Scientist: A phenylalanine is the only aromatic residue in this site, on the N-terminal domain of an ATP synthase F1 delta/epsilon subunit from Micrococcales.

The target: MSTLEVTFVTSDRTVWTGQAAQVVVPAADGSMGILPRMQPTLAVLGEGAVRITGEDGTVSERTVHGGFVSVDSDIVTIGVDDAELVESAR

The starting nanobody, numbered sequentially: EVQLVESGGGLVEAGGSLRLSCVASGLTFDLRVMAWFRQVPGQEREFVSHIHVASGRIYYADSVKGRFTISRDNAKNAMYLQMNELKPDDTAVYYCAAIVRLRGGASPPEFRLFWGQGTQVTVSS

Computed backbone of the complex, before any changes:
């Protein structure tokens, strides 16, 4: 099964690293889904949610406020200015 | 501890050339991605060019393709942006960015994003 190798960072920490089934990022012009075998892509990120679905189906979500994503050969590198955990009572 | 320092900006006439440098310094890191962005005050940062270190792949924004060339010097931890056929629309502050892996044997590995302070490029008509 194809997976993405994800590195998600800020200037002061590693937010998430590991193998993922998919990633969704808040590209400047809308949400962008990243799946295995995607063509090489770089995008500037705006404000919104980064969602990472792990191999086991668990979801990690952070609100980000700018940054970029680089995708190449199923390697996803996300660098953001800051990231906050999304908490929901529901 | 890790610093990115840009240099090479300045004032140039349209049609001219400049070469920007970005030197990464610090004790213990491995580079993963290095990139150039630019920003006009009051606007969003714009991607210019990036290099993925492991694969060596290089990407350019359409607005600069054919005019700008990114390169690296691994021995100096340096990245360069050769800018030819400059246009007034290229006027901006140019920033380098890097995503690095920190050496230190941590498990899981630690990564960080760094930005330079920027260098001004002004292209007059």

Colleague: That is target Phe68, on a strand that meets the nanobody's framework and CDR3. All structures and outcomes here come from computation, and no affinity is measured.

Scientist: Does p.Tyr59Val/p.Pro109Phe/p.Phe111His make the nanobody less effective at binding?

Colleague: Yes, less effective, by prediction. In CDR2, Val59 only grazes target Pro40, where tyrosine rests against it. In CDR3, Phe109 adds little contact, and His111 keeps the backbone hydrogen bond to target Thr14 but leaves Val9. Reduced nonpolar contact may contribute.

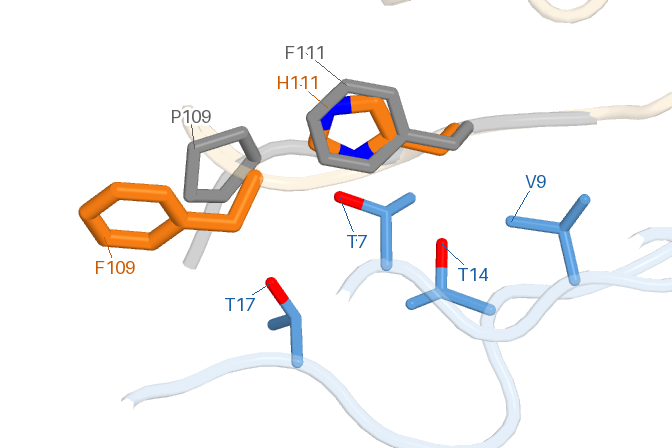
Binder p.Phe111His/p.Pro109Phe by target Thr7, Val9 and Thr14, with old side chains gray, new ones orange and target residues blue. These views use one predicted model apiece and draw its polar contacts as dashes; some don't hold up in repeat predictions, and the text doesn't count them.

Scientist: Would p.Arg32Gly/p.His52Arg/p.Tyr59Asp bind better or worse than the running best?

Colleague: Worse, in the model. Gly32 drops CDR1's faint contacts, Arg52 in CDR2 hydrogen-bonds to target Ser70 and Thr77, and Asp59 trades target Pro40 for Leu42. Binder Arg57 loses its salt bridge to target Asp72. The new bonds apparently cannot offset the other changes.

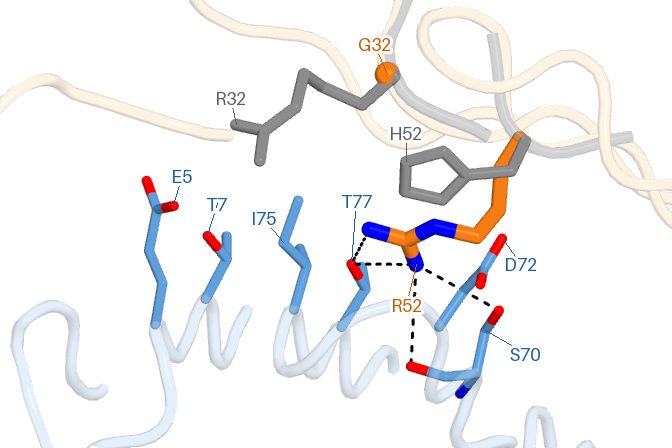
Binder p.His52Arg/p.Arg32Gly near target Glu5, Ser70, Asp72 and Thr77.

Scientist: Would ordering p.Arg57Leu/p.Phe111Leu give me a better binder?

Colleague: No, a worse one is predicted, with no reliable pose. Leu57 in CDR2 cannot pair with target Asp72, and Leu111 removes the ring lying on target Thr7 and Val9. Either could matter.

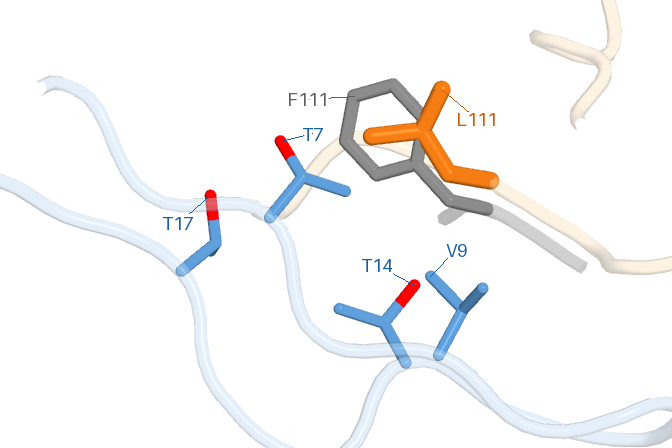
Binder p.Phe111Leu near target Thr7, Val9 and Thr14.

Scientist: Predict the consequence of p.Ser55Lys/p.Ile99Gln for target engagement.

Colleague: Probably far weaker engagement, and the placement is uncertain. Ser55 in CDR2 normally hydrogen-bonds to target Asp72, while Ile99 in CDR3 covers target Val9, Phe68 and Thr77. A polar amide plausibly suits that greasy patch poorly.

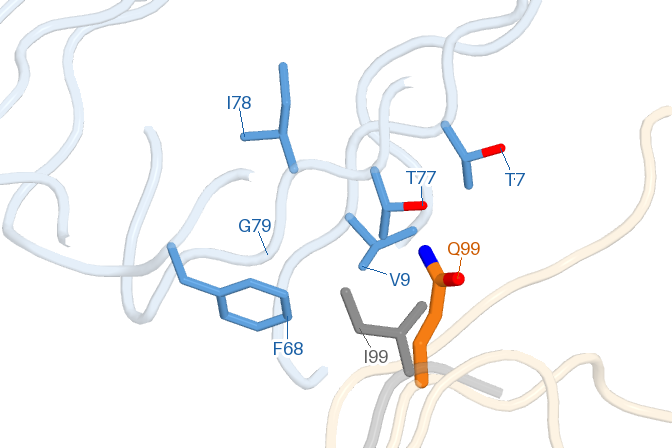
Binder p.Ile99Gln by target Val9, Phe68 and Thr77.

Scientist: Should I expect p.Arg57Ile/p.Leu113Thr to boost binding?

Colleague: No, expect a steep decline, with no trustworthy pose. Besides removing Arg57's charge, this replaces CDR3's Leu113, which pairs backbones with target Thr10 and nestles against Phe68, Gly79 and Val80. Shorter, polar threonine may underfill that space.

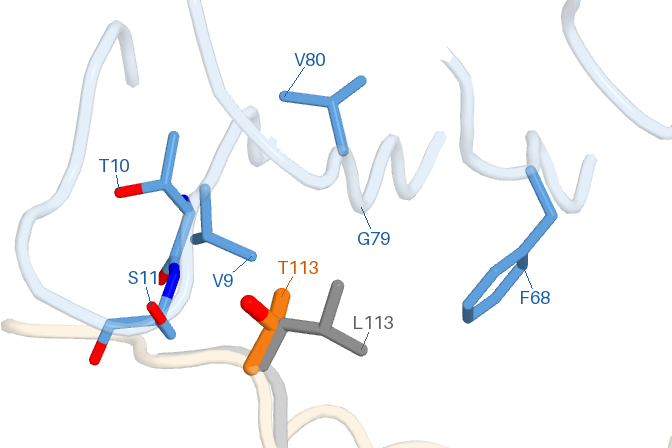
Binder p.Leu113Thr, overlaid on the earlier pose, by target Thr10, Phe68 and Val80.

Scientist: Real talk, is p.Ile58Lys/p.Ser107Gly/p.Pro108Asn bad news for binding?

Colleague: No, the prediction is neutral. Positions 58 in CDR2 and 107 in CDR3 stay clear of the target, and Asn108 loses only proline's brush with target Thr17. The starting nanobody remains the running best.

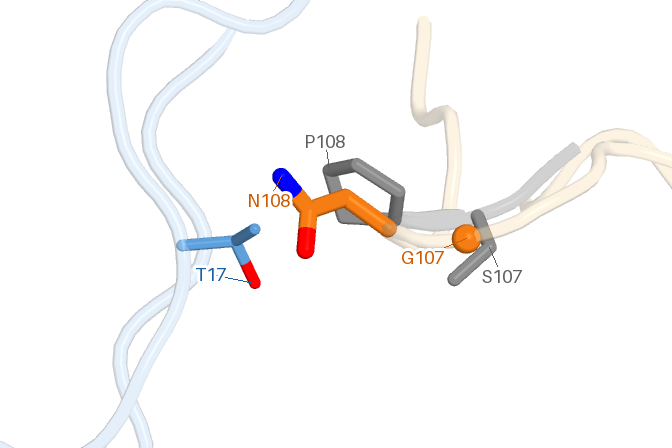
Binder p.Pro108Asn/p.Ser107Gly near target Thr17.

Scientist: Does p.Ile99Thr/p.Phe111Leu/p.Arg112Asp render the binder less effective?

Colleague: Yes, much less in the model, which cannot place it confidently. Arg112 in CDR3 normally lies along target Ser11, Asp12 and Arg13, hydrogen-bonding to Asp12's backbone. Aspartate could be repelled there, though the smaller residues at 99 and 111 may also cost packing.

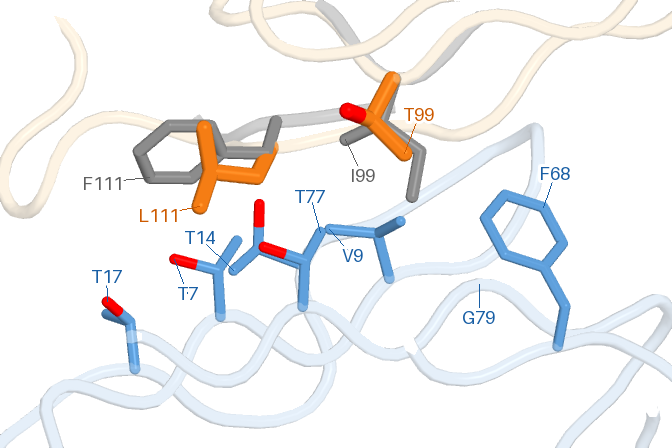
Binder p.Phe111Leu/p.Ile99Thr, overlaid on the earlier pose, by target Thr7, Val9 and Phe68.

Scientist: Would p.Phe111Tyr/p.Leu113Thr bind better or worse than the running best?

Colleague: Far worse, by prediction, with an unresolved pose. Tyrosine preserves the ring that meets target Thr7, whereas threonine again removes leucine's bulk beside target Phe68. I suspect the latter, though it is not isolated.

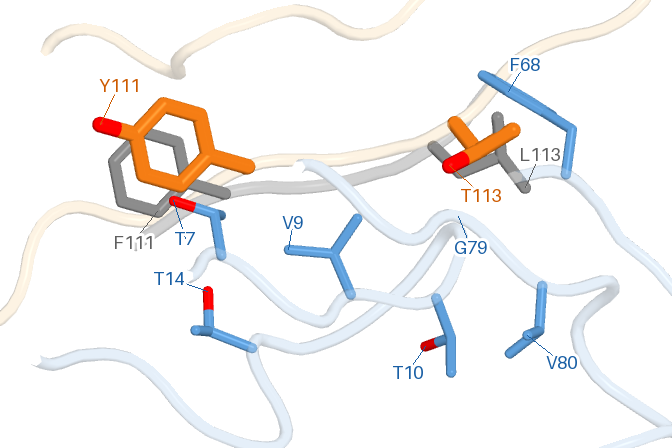
Binder p.Leu113Thr/p.Phe111Tyr near target Thr7, Thr10 and Phe68.

Scientist: Would ordering p.Arg57Lys/p.Tyr59Lys/p.Arg112His get me a better binder?

Colleague: No, a far worse one is expected, lacking a dependable pose. Lys57 retains the charge facing target Asp72, but Lys59 replaces a ring on target Pro40, and His112 may lack arginine's reach along the target's Asp12 loop.

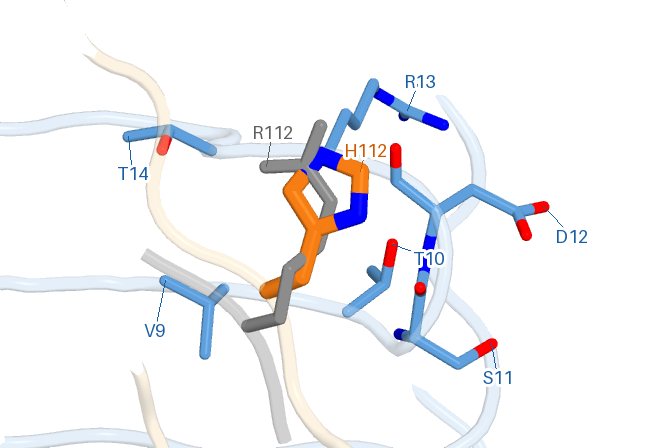
Binder p.Arg112His beside target Ser11, Asp12 and Arg13.

Scientist: What do you predict p.Arg32Lys/p.Arg112Gly/p.Leu113Val does to engagement?

Colleague: Probably weakens it greatly, and no convincing complex emerges. Lys32 alters a marginal contact, while Gly112 strips away the side chain along target Asp12. Val113 is still nonpolar but shorter, so length may matter beside target Phe68.

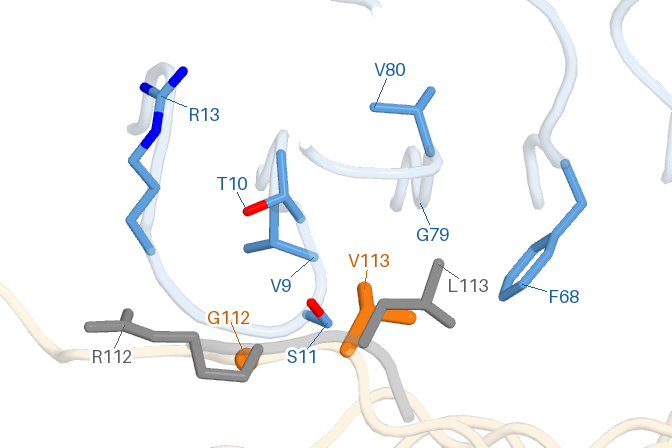
Binder p.Leu113Val/p.Arg112Gly near target Thr10, Arg13 and Phe68.

Scientist: Should I expect a boost from p.Arg57Ile/p.Ile99Val/p.Phe111Tyr?

Colleague: Yes, a boost is predicted, making this the running best. Ile57 swaps the salt bridge for packing against target Pro40, and binder Tyr59 gains a hydrogen bond to that proline's backbone. Val99 keeps target Val9 and Thr77, while Tyr111 keeps Thr7 and Thr14. Since Ile57 and Tyr111 are tolerated here, Thr113 looks the likelier culprit in their earlier candidates.

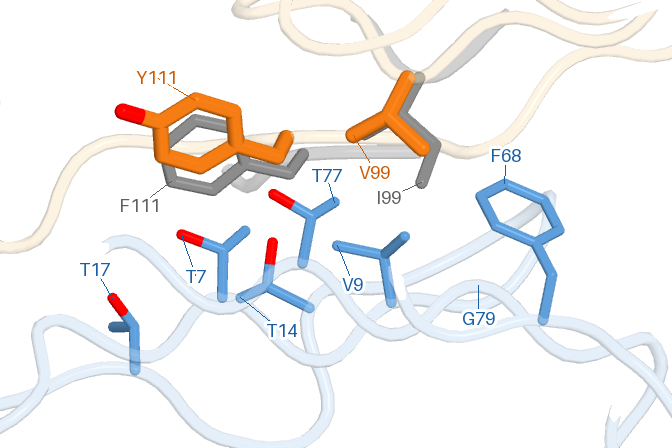
Binder p.Phe111Tyr/p.Ile99Val by target Thr7, Val9 and Thr77.

Scientist: Honestly, is p.Arg103Pro/p.Ala106Ser/p.Pro108Asp bad news?

Colleague: No, predicted binding is about the same, so none is carried forward. CDR3 positions 103 and 106 make no lasting contact before or after, and losing Pro108's packing against target Thr17 seems to cost little.

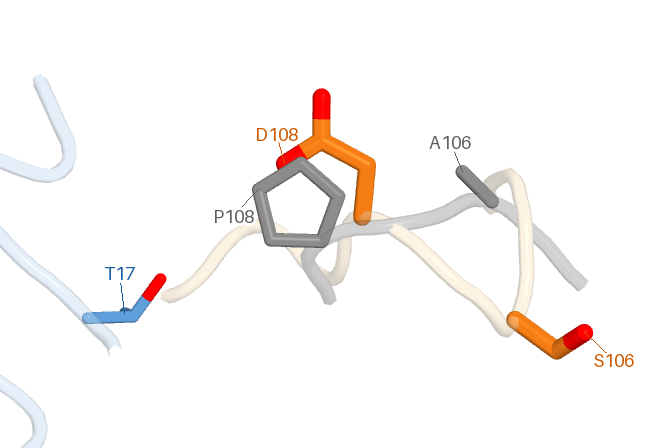
Binder p.Pro108Asp/p.Ala106Ser near target Thr17.

Scientist: Does p.Val100Leu/p.Glu110Asp make binding less effective?

Colleague: No, more effective in the model, and both join the running best. Within CDR3, position 100 stays off the target, and Asp110 skims target Thr14 just as glutamate does. The contacts don't explain the gain.

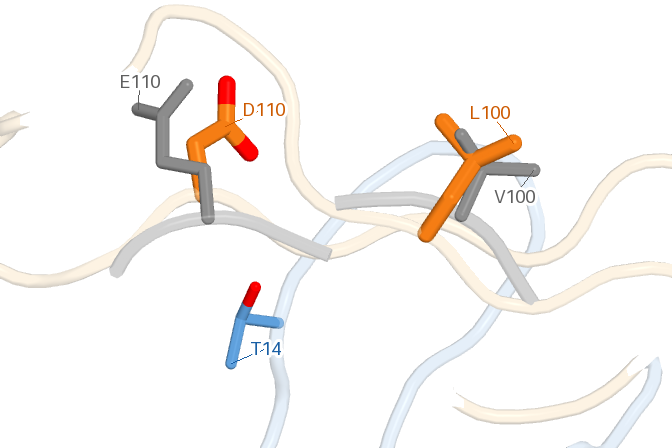
Binder p.Glu110Asp/p.Val100Leu near target Thr14.

Scientist: Would p.His52Asn/p.Ala54Gly/p.Ala106Ser bind better or worse than the running best?

Colleague: Worse, by prediction. His52 now fits against target Pro40, Thr41 and Asp72, whereas Asn52 only grazes Asp72. Binder positions 54 and 55 lose their backbone hydrogen bonds to that aspartate, and Ser106 makes no contact. A smaller side chain and flexible glycine may loosen CDR2.

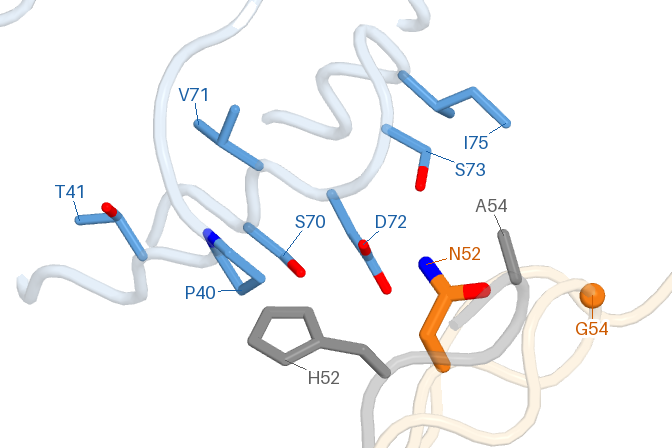
Binder p.His52Asn/p.Ala54Gly by target Pro40, Thr41 and Asp72.

Scientist: Would ordering p.Tyr59Ser/p.Arg103Pro/p.Pro108Asp give me a better binder?

Colleague: Yes, a better one is predicted, and it becomes the running best. Tyr59 by now only skims target Leu42, and none of the new residues holds a contact. Elsewhere, binder Val99 and Trp115 gain target Phe68 and binder Phe37 gains Leu42, although binder His50 loses its bond to Ser70. Pro103 and Asp108 appear in an earlier neutral candidate, so Ser59 may be what lets the interface settle.

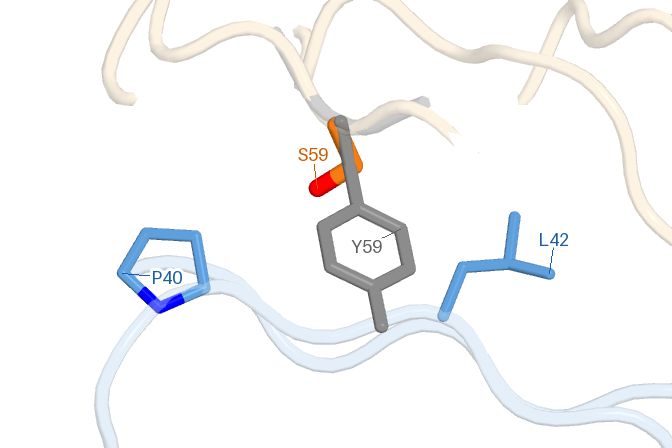
Binder p.Tyr59Ser near target Pro40 and Leu42.

Scientist: Predict how p.Arg32Gly/p.Val33Asn/p.Val99Ala affects engagement.

Colleague: Probably far weaker engagement, without a credible pose. Arg32 now forms a salt bridge with target Glu5, which glycine cannot. Both valines, in CDR1 and CDR3, cover target Phe68 and Thr77, and polar asparagine and small alanine likely do that poorly.

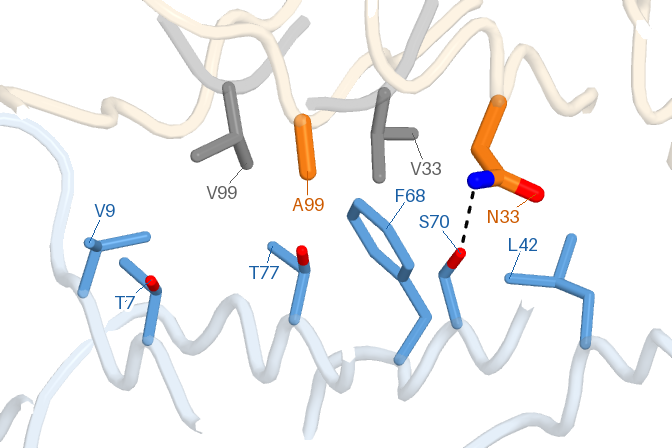
Binder p.Val33Asn/p.Val99Ala by target Val9, Phe68 and Thr77.

Scientist: Should I expect p.Ile57Arg/p.Tyr111Phe to boost binding?

Colleague: No, expect no real change, so the running best stands. Arg57 rests on target Pro40 like isoleucine, without regaining its salt bridge, and Phe111 keeps tyrosine's contacts. Binder Val53 loses a backbone bond to target Asp72. This neutral reversal hints that Val99 drives the earlier gain, though the background differs.

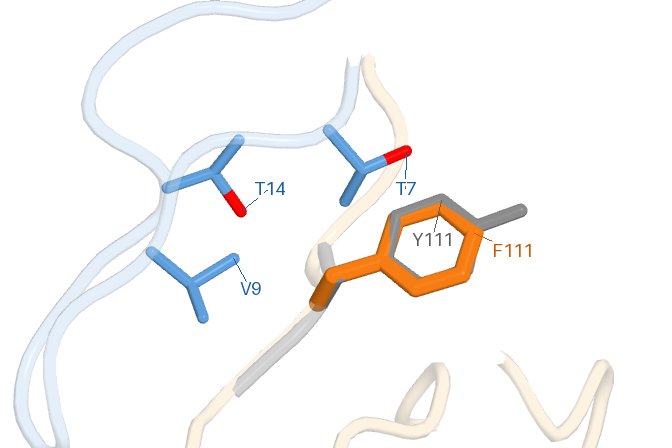
Binder p.Tyr111Phe by target Thr7, Val9 and Thr14.

Scientist: Real talk, is p.Arg32Tyr/p.Tyr111His/p.Arg112Ser bad news?

Colleague: Yes, predicted binding suffers badly, and the pose is doubtful. Tyr32 cannot form the salt bridge to target Glu5, His111 offers target Thr7 a smaller ring, and Ser112 is probably too short to follow the target's Asp12 loop. Their shares cannot be separated.

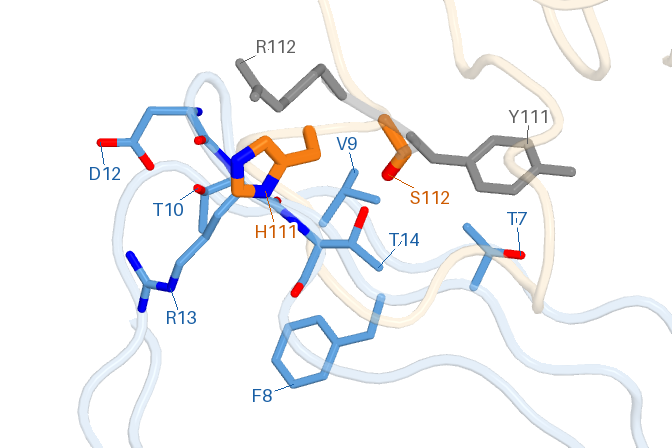
Binder p.Arg112Ser/p.Tyr111His, overlaid on the earlier pose, by target Thr7, Asp12 and Arg13.

Scientist: Which design comes out best?

Colleague: The one carrying p.Arg57Ile/p.Tyr59Ser/p.Ile99Val/p.Val100Leu/p.Arg103Pro/p.Pro108Asp/p.Glu110Asp/p.Phe111Tyr. It has a confidently modelled interface and is predicted to bind far better than the start.

Its sequence: EVQLVESGGGLVEAGGSLRLSCVASGLTFDLRVMAWFRQVPGQEREFVSHIHVASGIISYADSVKGRFTISRDNAKNAMYLQMNELKPDDTAVYYCAAVLRLPGGASDPDYRLFWGQGTQVTVSS

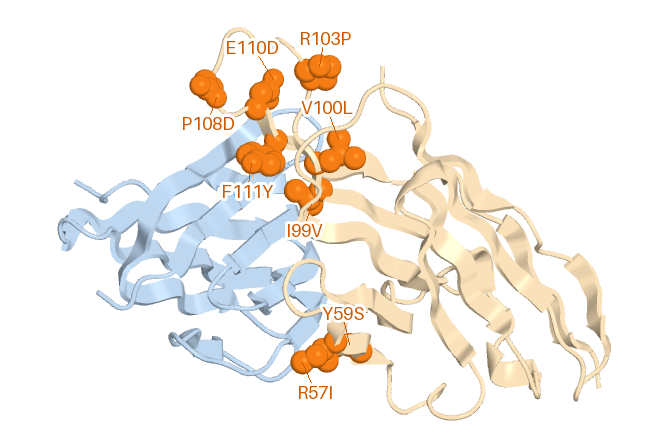
The final complex, with the target pale blue, the binder pale orange and side chains that differ from the start as orange spheres.

Scientist: So what does this target want from a binder?

Colleague: The predictions favor nonpolar cover over target Phe68 and its neighbors, supplied by binder Val33, Phe37, Val99, Leu113 and Trp115, with binder Phe47 and His50 on target Leu42. They favor phenylalanine or tyrosine at 111 and arginine at 112, where CDR3 hydrogen-bonds along target Thr10 to Thr14.

Around the edges, the modelled binder pairs Arg32 with target Glu5 and Arg45 with target Asp81, while His52 and the CDR2 backbone hold target Asp72. Position 57 accepts isoleucine or arginine, serine suits 59, and 103 and 106 to 108 look tolerant.

Because substitutions come in groups, individual blame is an inference. Still, the predictions argue against polar residues or alanine at 99, shortening Leu113, replacing Arg112 and loosening the CDR2 turn.